# Nanobody variants against a DUF1902 domain-containing protein

The target is a DUF1902 domain-containing protein from the Pseudomonas aeruginosa group.

Target sequence: MATFTVIEVDYDVGVCKVCIDLPNGGQDIIPIDPYSICASDDATEAQIRDAIAQLVEARLYQLFPPPAPRPQALLDMIGKSYSSGA

Starting nanobody, numbered sequentially along the chain: EVQLQASGGGLVQAGGSLRLSCAASGSIDFIPMMAWYRQSPGKERELVAKSRSKRTEYADSVKGRFTISNDAAKNTVDLQMNSLKPEDTAVYYCNAKVLVRSGIDFERYDVWGQGTQVTVSS

Structure prediction before any mutation:
Amino acid sequence: MATFTVIEVDYDVGVCKVCIDLPNGGQDIIPIDPYSICASDDATEAQIRDAIAQLVEARLYQLFPPPAPRPQALLDMIGKSYSSGA
Amino acid sequence: EVQLQASGGGLVQAGGSLRLSCAASGSIDFIPMMAWYRQSPGKERELVAKSRSKRTEYADSVKGRFTISNDAAKNTVDLQMNSLKPEDTAVYYCNAKVLVRSGIDFERYDVWGQGTQVTVSS
């Protein structure tokens, strides 16, 4: 759960900037299309926050992907023989 | 460096159609807006159509005849021009507002293409 802050909204140009406090102690800024996070003038702060949070989490996954799985079970199969089809 | 390449102009008879295309290239992180302007000899450059996200804006003189569309995956904006009139004769310029990453933030640039001639004969 990263903290994020809306630092700029410019409807005339069509950009919203959000600053993300990264897990490593750094920061990243993402540009967002305001119309992708609010569908109407009636959008609530909570709806917008949740839409931004989805974009923030996607960015964090991009920057800090989980490590590839390395199950011990596959290592335990080294040297064992198996039949396909059953 | 961000560049805009416009194409699709030419000569067409009144009542005809043309499709203009503009492609943005270079180090671009975000393009919030793309637009088409036109300029006739002796006149100031005027907005024809603007695409901002999925919202569009048109000059009154072209409403119902021209359609702007963009393809964010290709960084292109097209202008479909139907029911062309001699008054539409002009050099057409594409324009984009672009953001380019600089450190943790972005710098804004206003970029213009070279222009493409559209001539509508009566």
């Amino acid at each position: 759960m990263a903290t994020f802050t809306v630092i700029e909204v410019d409807y005339d140009v069509g950009v919203c900037k959000v600053c993300i406090d990264l897990p490593n102690g750094g920061q990243d800024i993402i540009p967002i299309d305001p119309y992708s996070i609010c569908a109407s003038d009636d959008a609530t702060e909570a709806q917008i926050r949740d839409a931004i949070a989805q974009l923030v989490e996607a960015r964090l996954y991009q920057l800090f992907p989980p490590p590839a799985p390395r199950p011990q079970a596959l290592l335990d199969m080294i040297g064992k023989s198996y039949s396909s089809g059953a | 460096e961000v560049q805009l390449q416009a194409s699709g102009g030419g000569l067409v008879q009144a009542g005809g159609s043309l499709r203009l295309s503009c492609a943005a290239s270079g180090s671009i992180d975000f393009i919030p807006m793309m637009a088409w302007y036109r300029q006739s000899p002796g006149k100031e450059r005027e907005l024809v159509a603007k695409s901002r996200s999925k919202r569009t804006e048109y000059a009154d003189s072209v409403k119902g005849r021209f359609t702007i569309s963009n393809d964010a995956a290709k960084n292109t904006v097209d202008l479909q021009m139907n029911s062309l009139k001699p008054e539409d004769t002009a050099v057409y310029y594409c324009n984009a507002k672009v953001l380019v990453r600089s450190g943790i933030d972005f710098e804004r640039y206003d970029v213009w293409g070279q222009g493409t001639q559209v001539t509508v004969s009566s």

All structures and outcomes here are computed: a prediction, not an assay, decides each comparison.

## The CDR2 and CDR3 contacts

The first variant is R55D/F106Y. Binder Arg55 rests on target Tyr35, and Phe106 on target Ile29 and Pro31. The modeled complex suggests tighter binding than the start, and this becomes the working design. Tyr106 keeps the ring contacts and adds a backbone hydrogen bond to target Lys17, while binder Lys54 replaces residue 55 against Tyr35. Binder Ile104 also pairs backbones with Ile29, so a better-seated CDR3 may explain the gain.

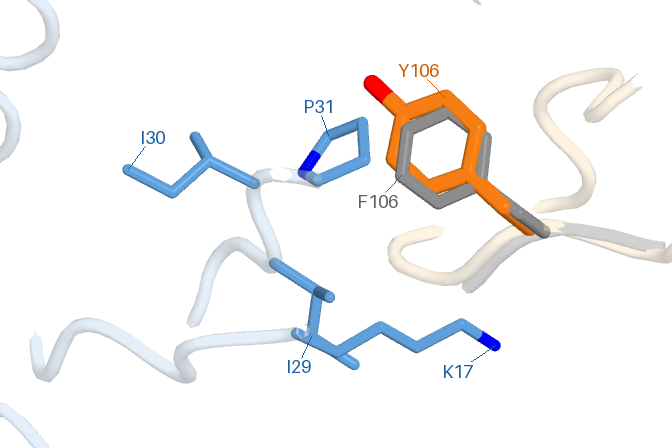
F106Y beside target Lys17, Ile29 and Pro31, with the old side chain gray, the new one orange and target residues blue. The close-ups each come from a single predicted structure, whose polar contacts are dashed; the description keeps to bonds found in a majority of the models.

Y106M/R108S replaces that tyrosine and the arginine that forms salt bridges with target Glu8 and Asp10. On this prediction, binding would be much weaker. No reliable complex emerges, plausibly because ring packing and charge pairing go together.

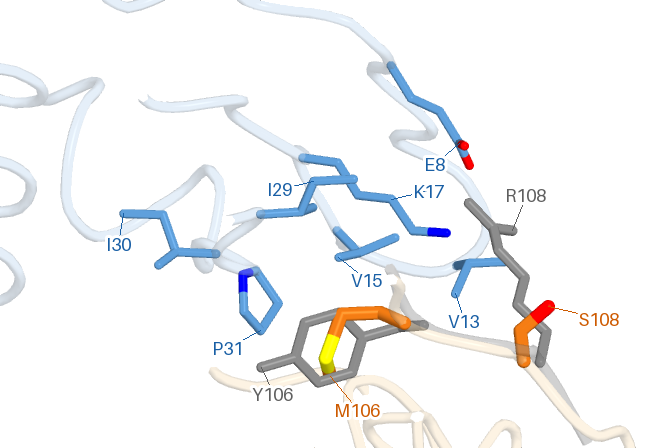
Y106M/R108S with target Glu8, Lys17, Ile29 and Pro31.

In P32V/K54R/D105P, the original proline touches target Val13 and Gly14, the lysine touches Tyr35, and the aspartate pairs with Lys17 beside Ile29. The variant is predicted to lose much affinity and has no dependable placement. Proline at 105 removes a charge and could distort CDR3, though any swap may contribute.

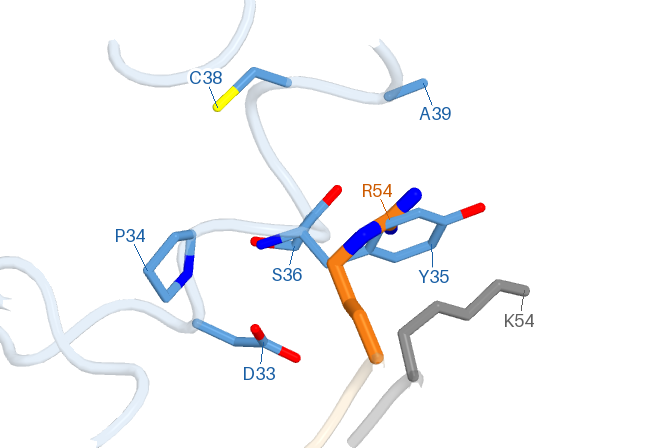
K54R laid onto the earlier design's pose, near target Asp33 and Tyr35.

K54W/K97Y alters lysines lying against target Tyr35 and Val13, respectively. Predicted affinity is diminished versus the working design. Both rings retain those partners and Trp54 also reaches target Gly14, so the contacts do not explain the loss.

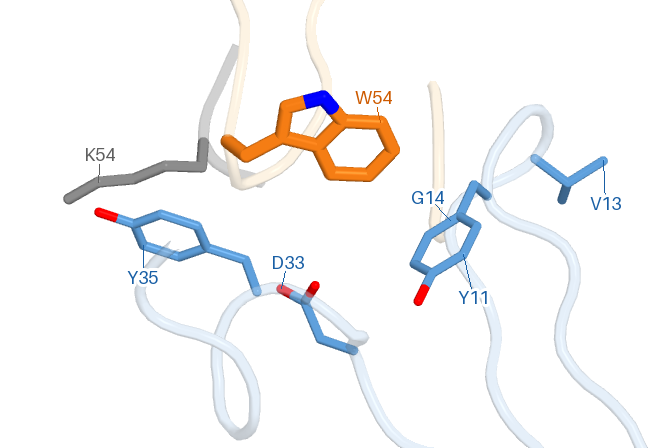
K54W with target Gly14, Asp33 and Tyr35.

K97I/L99F/I104W changes three CDR3 residues. Lys97 meets target Val13, Leu99 grazes Val15, Lys17 and Pro31, and Ile104 lies along Gln27 and Ile29. The model expects greatly diminished binding and cannot place the binder with confidence. The added aromatic bulk may crowd the loop.

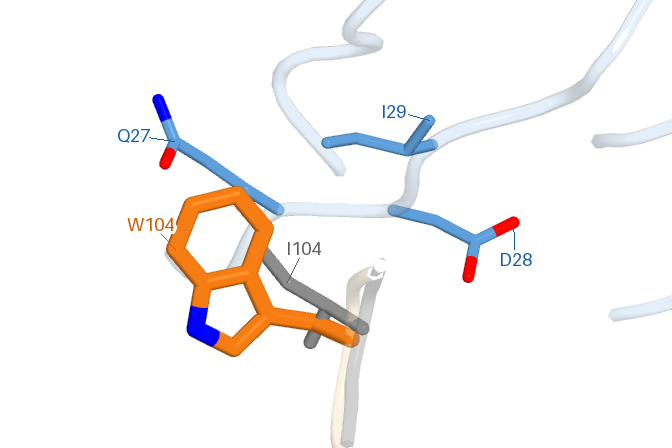
I104W with target Gln27, Asp28 and Ile29.

P32F/K54P/R101Y replaces contacts with target Val13, Gly14 and Tyr35, along with an arginine that pairs with target Asp28 and bonds to the Ile29 backbone. Modeling suggests much looser binding, with no trustworthy pose. The missing salt bridge, a bulky residue 32 and a proline in CDR2 are all possible causes.

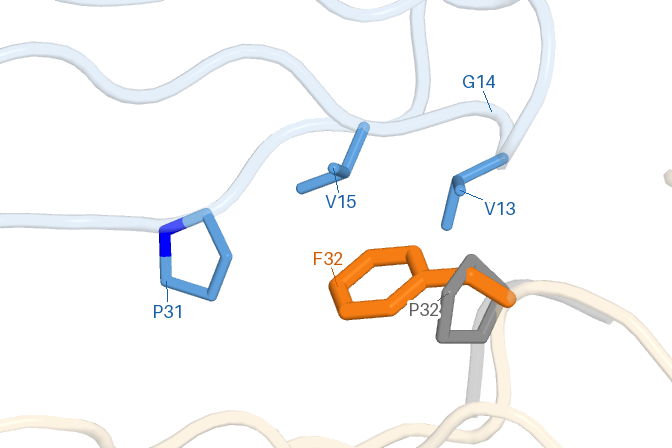
P32F laid onto the earlier design's pose, near target Val13, Gly14 and Val15.

## The target's Asp12 loop and Ile29 strand

R52Y/K97S removes an arginine hydrogen-bonded to the backbone of target Asp12 and the lysine against Val13. On this prediction, binding would be weaker. Both new residues only skim the target, and binder Phe30 loses target Val15 and Asp33. The unreplaced bond to Asp12 may be part of the cost.

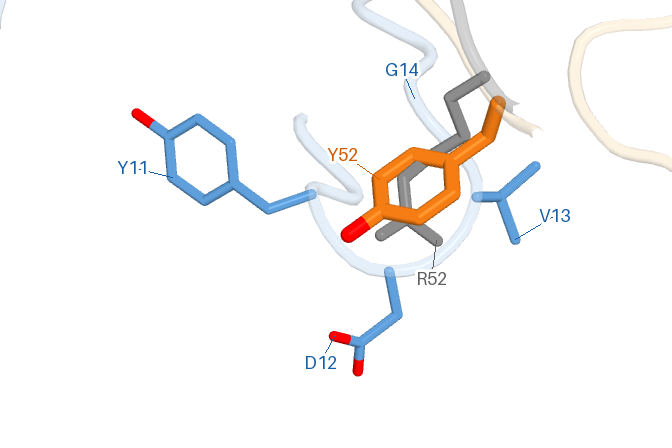
R52Y with target Tyr11, Asp12 and Val13.

In F30M/I104G/Y106W, the original phenylalanine covers target Val15, Pro31 and Asp33, while the isoleucine and tyrosine flank Ile29. The variant is expected to lose affinity. Trp106 keeps the tyrosine's contacts and adds a bond to the Ile29 backbone, but Met30 retains only Pro31 and Gly104 loses the backbone pairing. Those losses probably outweigh the addition.

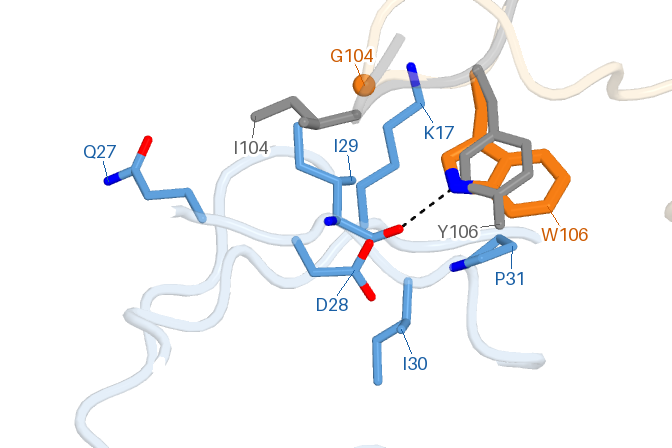
Y106W and I104G with target Lys17, Gln27, Ile29 and Pro31.

F30V/P32S changes the same phenylalanine and the proline against target Val13 and Gly14. Predicted affinity falls far below that of the working design. Ser32 bonds to the Val13 backbone, but Val30 scarcely reaches Pro31 and binder Tyr106 leaves Ile29. Valine seems too short to cover this surface.

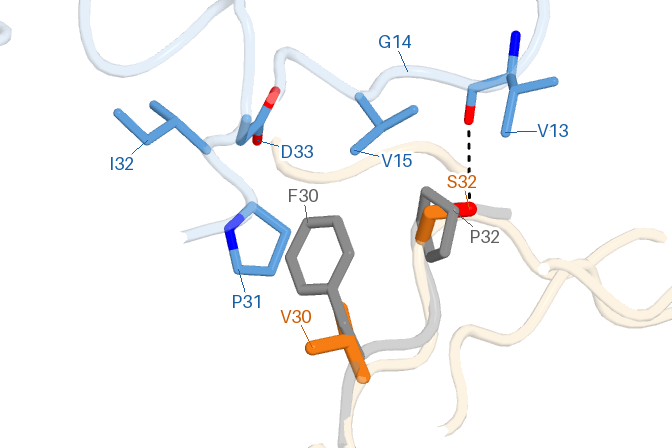
F30V/P32S with target Val13, Gly14, Val15 and Pro31.

S53G/D105I/Y106S replaces a serine hydrogen-bonded to target Asp33 and both residues that engage target Lys17 and Ile29. The model expects greatly diminished binding and finds no convincing arrangement. Losing a hydroxyl, a charge and a ring at once likely leaves too little support.

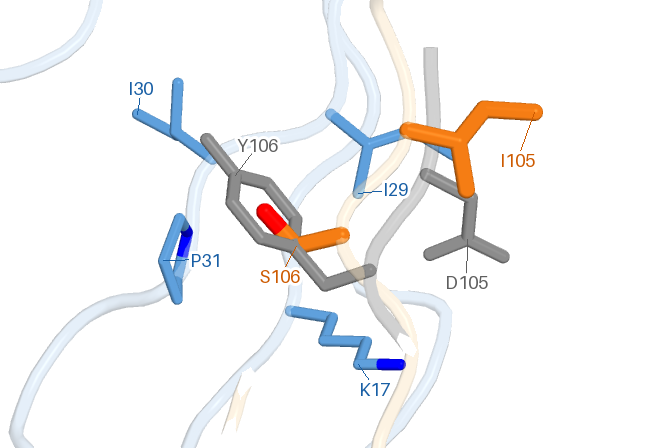
Y106S and D105I with target Lys17, Ile29 and Pro31.

R52H/S53T alters the residues bonded to the target's Asp12 backbone and Asp33, respectively. The modeled complex suggests looser binding. Thr53 preserves its bond, whereas His52 only brushes Asp12 and Val13. As with tyrosine at 52, nothing replaces the arginine's bond, which may account for the decline.

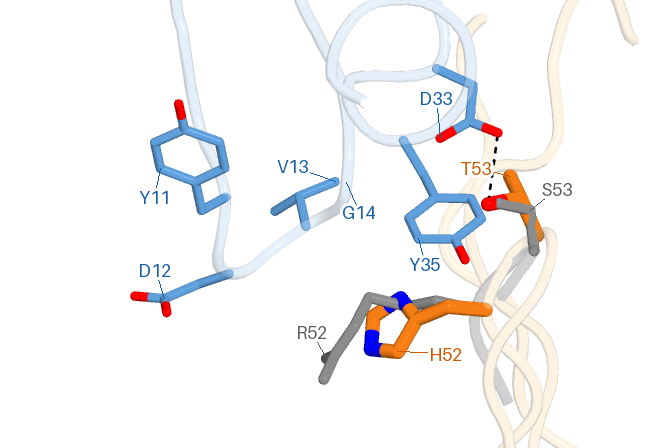
R52H/S53T with target Asp12, Val13 and Asp33.

P32T/D105E/R108M changes the proline beside target Val13, the aspartate paired with Lys17, and the arginine paired with Glu8 and Asp10. On this prediction, binding would be far weaker, and the pose is unresolved. Glutamate conserves the charge at 105, but methionine cannot form salt bridges, making position 108 one suspect.

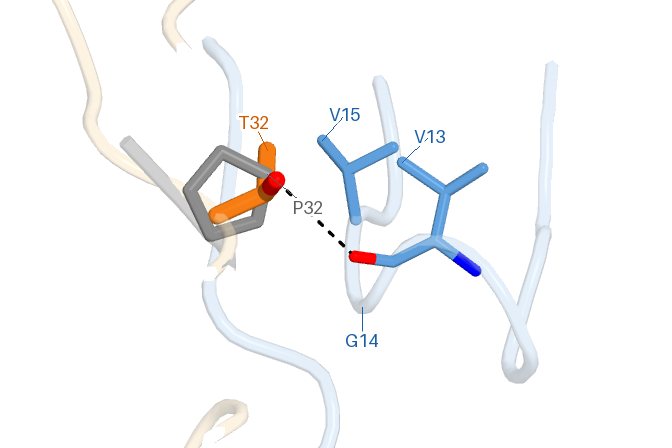
P32T with target Val13, Gly14 and Val15.

I104W/Y106G replaces the isoleucine against target Gln27 and Ile29 and the tyrosine against Ile29 and Pro31. The variant is predicted to lose much affinity, with no credible complex. A ring added at 104 apparently cannot substitute for the one removed at 106.

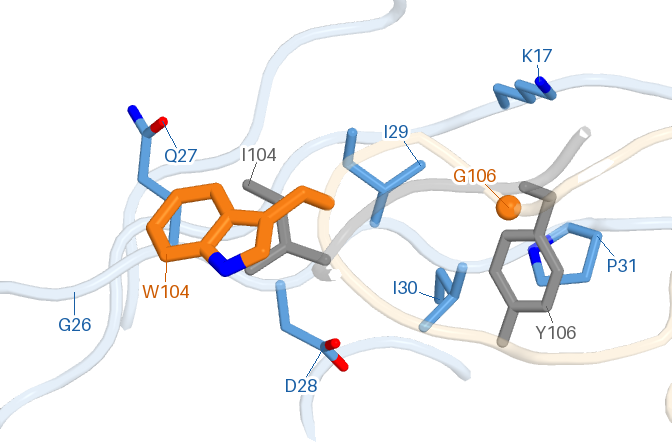
I104W/Y106G with target Gln27, Ile29 and Pro31.

## CDR1 and the neighboring contacts

In F30Y/P32G/K97V, the original phenylalanine lies over target Val15, Pro31 and Asp33, and the proline and lysine both meet Val13. Predicted affinity improves, and this becomes the working design. Tyr30 keeps Val15 and Pro31 and hydrogen-bonds to the backbones of target Gly14 and Ile32, while Val97 maintains the Val13 contact. Gly32 makes little contact itself, but neighboring Met33 now pairs backbones with target Val13. Glycine may let CDR1 settle closer, although no swap is isolated.

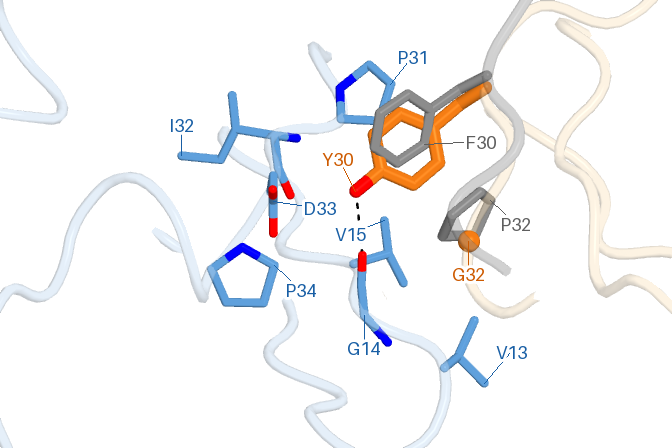
F30Y/P32G with target Val13, Gly14, Val15, Pro31 and Ile32.

I104F/R108G changes the isoleucine along target Gln27 and Ile29 and the arginine paired with Glu8 and Asp10. The model expects greatly diminished binding. Phe104 keeps the side-chain contacts but not the backbone pairing, and Gly108 has no lasting partner. The lost salt bridges are a likely cause, consistent with the other swaps at 108.

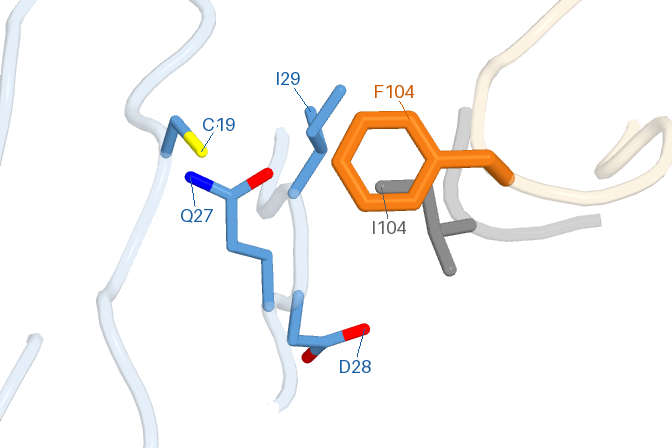
I104F with target Gln27, Asp28 and Ile29.

Y30F/G32N removes the hydroxyl from the tyrosine bonded to target Gly14 and Ile32, and enlarges the glycine near Val13. The modeled complex suggests much looser binding. Asn32 bonds to the Gly14 backbone, but Phe30 holds only Pro31. Binder Met33 loses its backbone pairing, and Arg52 its salt bridge with target Asp12. The close fit of CDR1 seems to depend on the hydroxyl, the glycine or both.

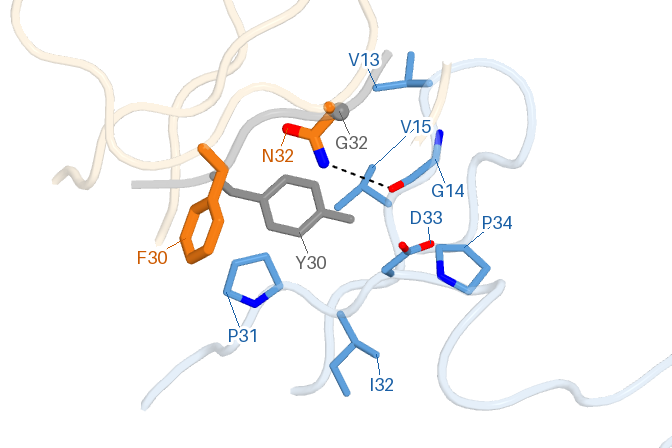
Y30F/G32N with target Val13, Gly14, Pro31 and Ile32.

## The surface from target Asp12 to Tyr35

R52V/D55Y replaces an arginine that bonds to target Asp12 and touches Val13 and Tyr35, and an aspartate that now also touches Tyr35. On this prediction, binding would be stronger, and the variant becomes the working design. Val52 and Tyr55 both lie against Tyr35, binder Lys50 takes over the bond to the Asp12 backbone, and Leu99 settles onto target Val15 and Pro31. That handover, together with less polar surroundings for Tyr35, may explain why the arginine is dispensable here.

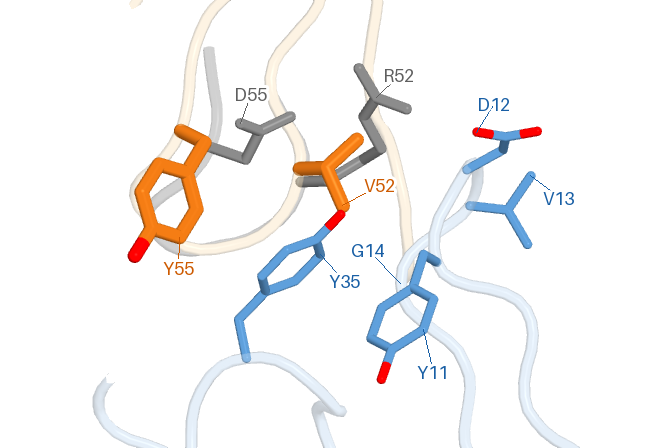
R52V/D55Y with target Asp12, Val13 and Tyr35.

M33R/K54H changes the methionine that contacts target Val13 through side chain and backbone, and a lysine that no longer has a consistent partner. Affinity is predicted to stay about the same, and the working design is kept. Arg33 preserves the backbone pairing and His54 reaches target Tyr35, but binder Lys50 and Leu99 lose their contacts. Gains and losses may cancel.

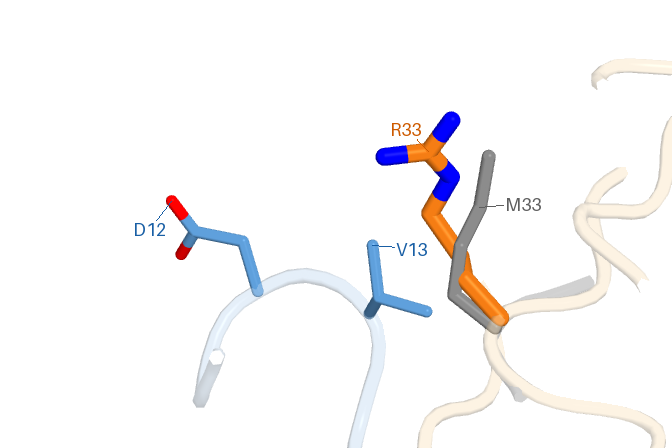
M33R with target Asp12 and Val13.

## What the target favors

The best design carries F30Y/P32G/R52V/R55Y/K97V/F106Y relative to the start. It is predicted to bind far better, with moderate confidence in the modeled interface.

Final sequence: EVQLQASGGGLVQAGGSLRLSCAASGSIDYIGMMAWYRQSPGKERELVAKSVSKYTEYADSVKGRFTISNDAAKNTVDLQMNSLKPEDTAVYYCNAVVLVRSGIDYERYDVWGQGTQVTVSS

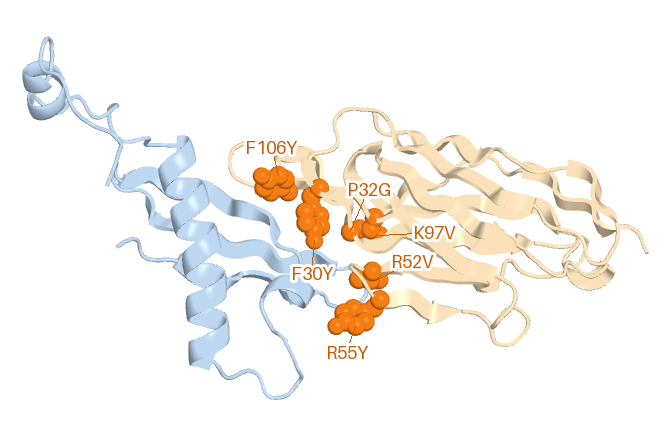
The final complex, with the target pale blue, the binder pale orange and side chains that differ from the start as orange spheres.

Because the swaps come in groups, preferences at single positions remain inferences. In CDR1, the predictions favor tyrosine at 30, which covers target Val15 and Pro31 while bonding to nearby backbone. They pair it with glycine at 32 and a backbone bond from residue 33 to target Val13, which Val97 also touches. In CDR2, they favor Val52 and Tyr55 around target Tyr35, a small hydroxyl side chain at 53 for Asp33, and Lys50 for the Asp12 backbone.

In CDR3, the favored arrangement places Ile104 and an aromatic ring at 106 against target Ile29, with Leu99 on Val15 and Pro31. Complementary charges surround this patch: binder Arg101 for target Asp28, Asp105 for Lys17, and Arg108 for Glu8 and Asp10.

The predictions argue against removing those charges, losing the ring at 30 or 106, replacing Ile104 with glycine or an aromatic residue, or using valine, phenylalanine, serine, threonine or asparagine at 32. They also disfavor giving up the bond to target Asp12 unless another binder residue supplies it.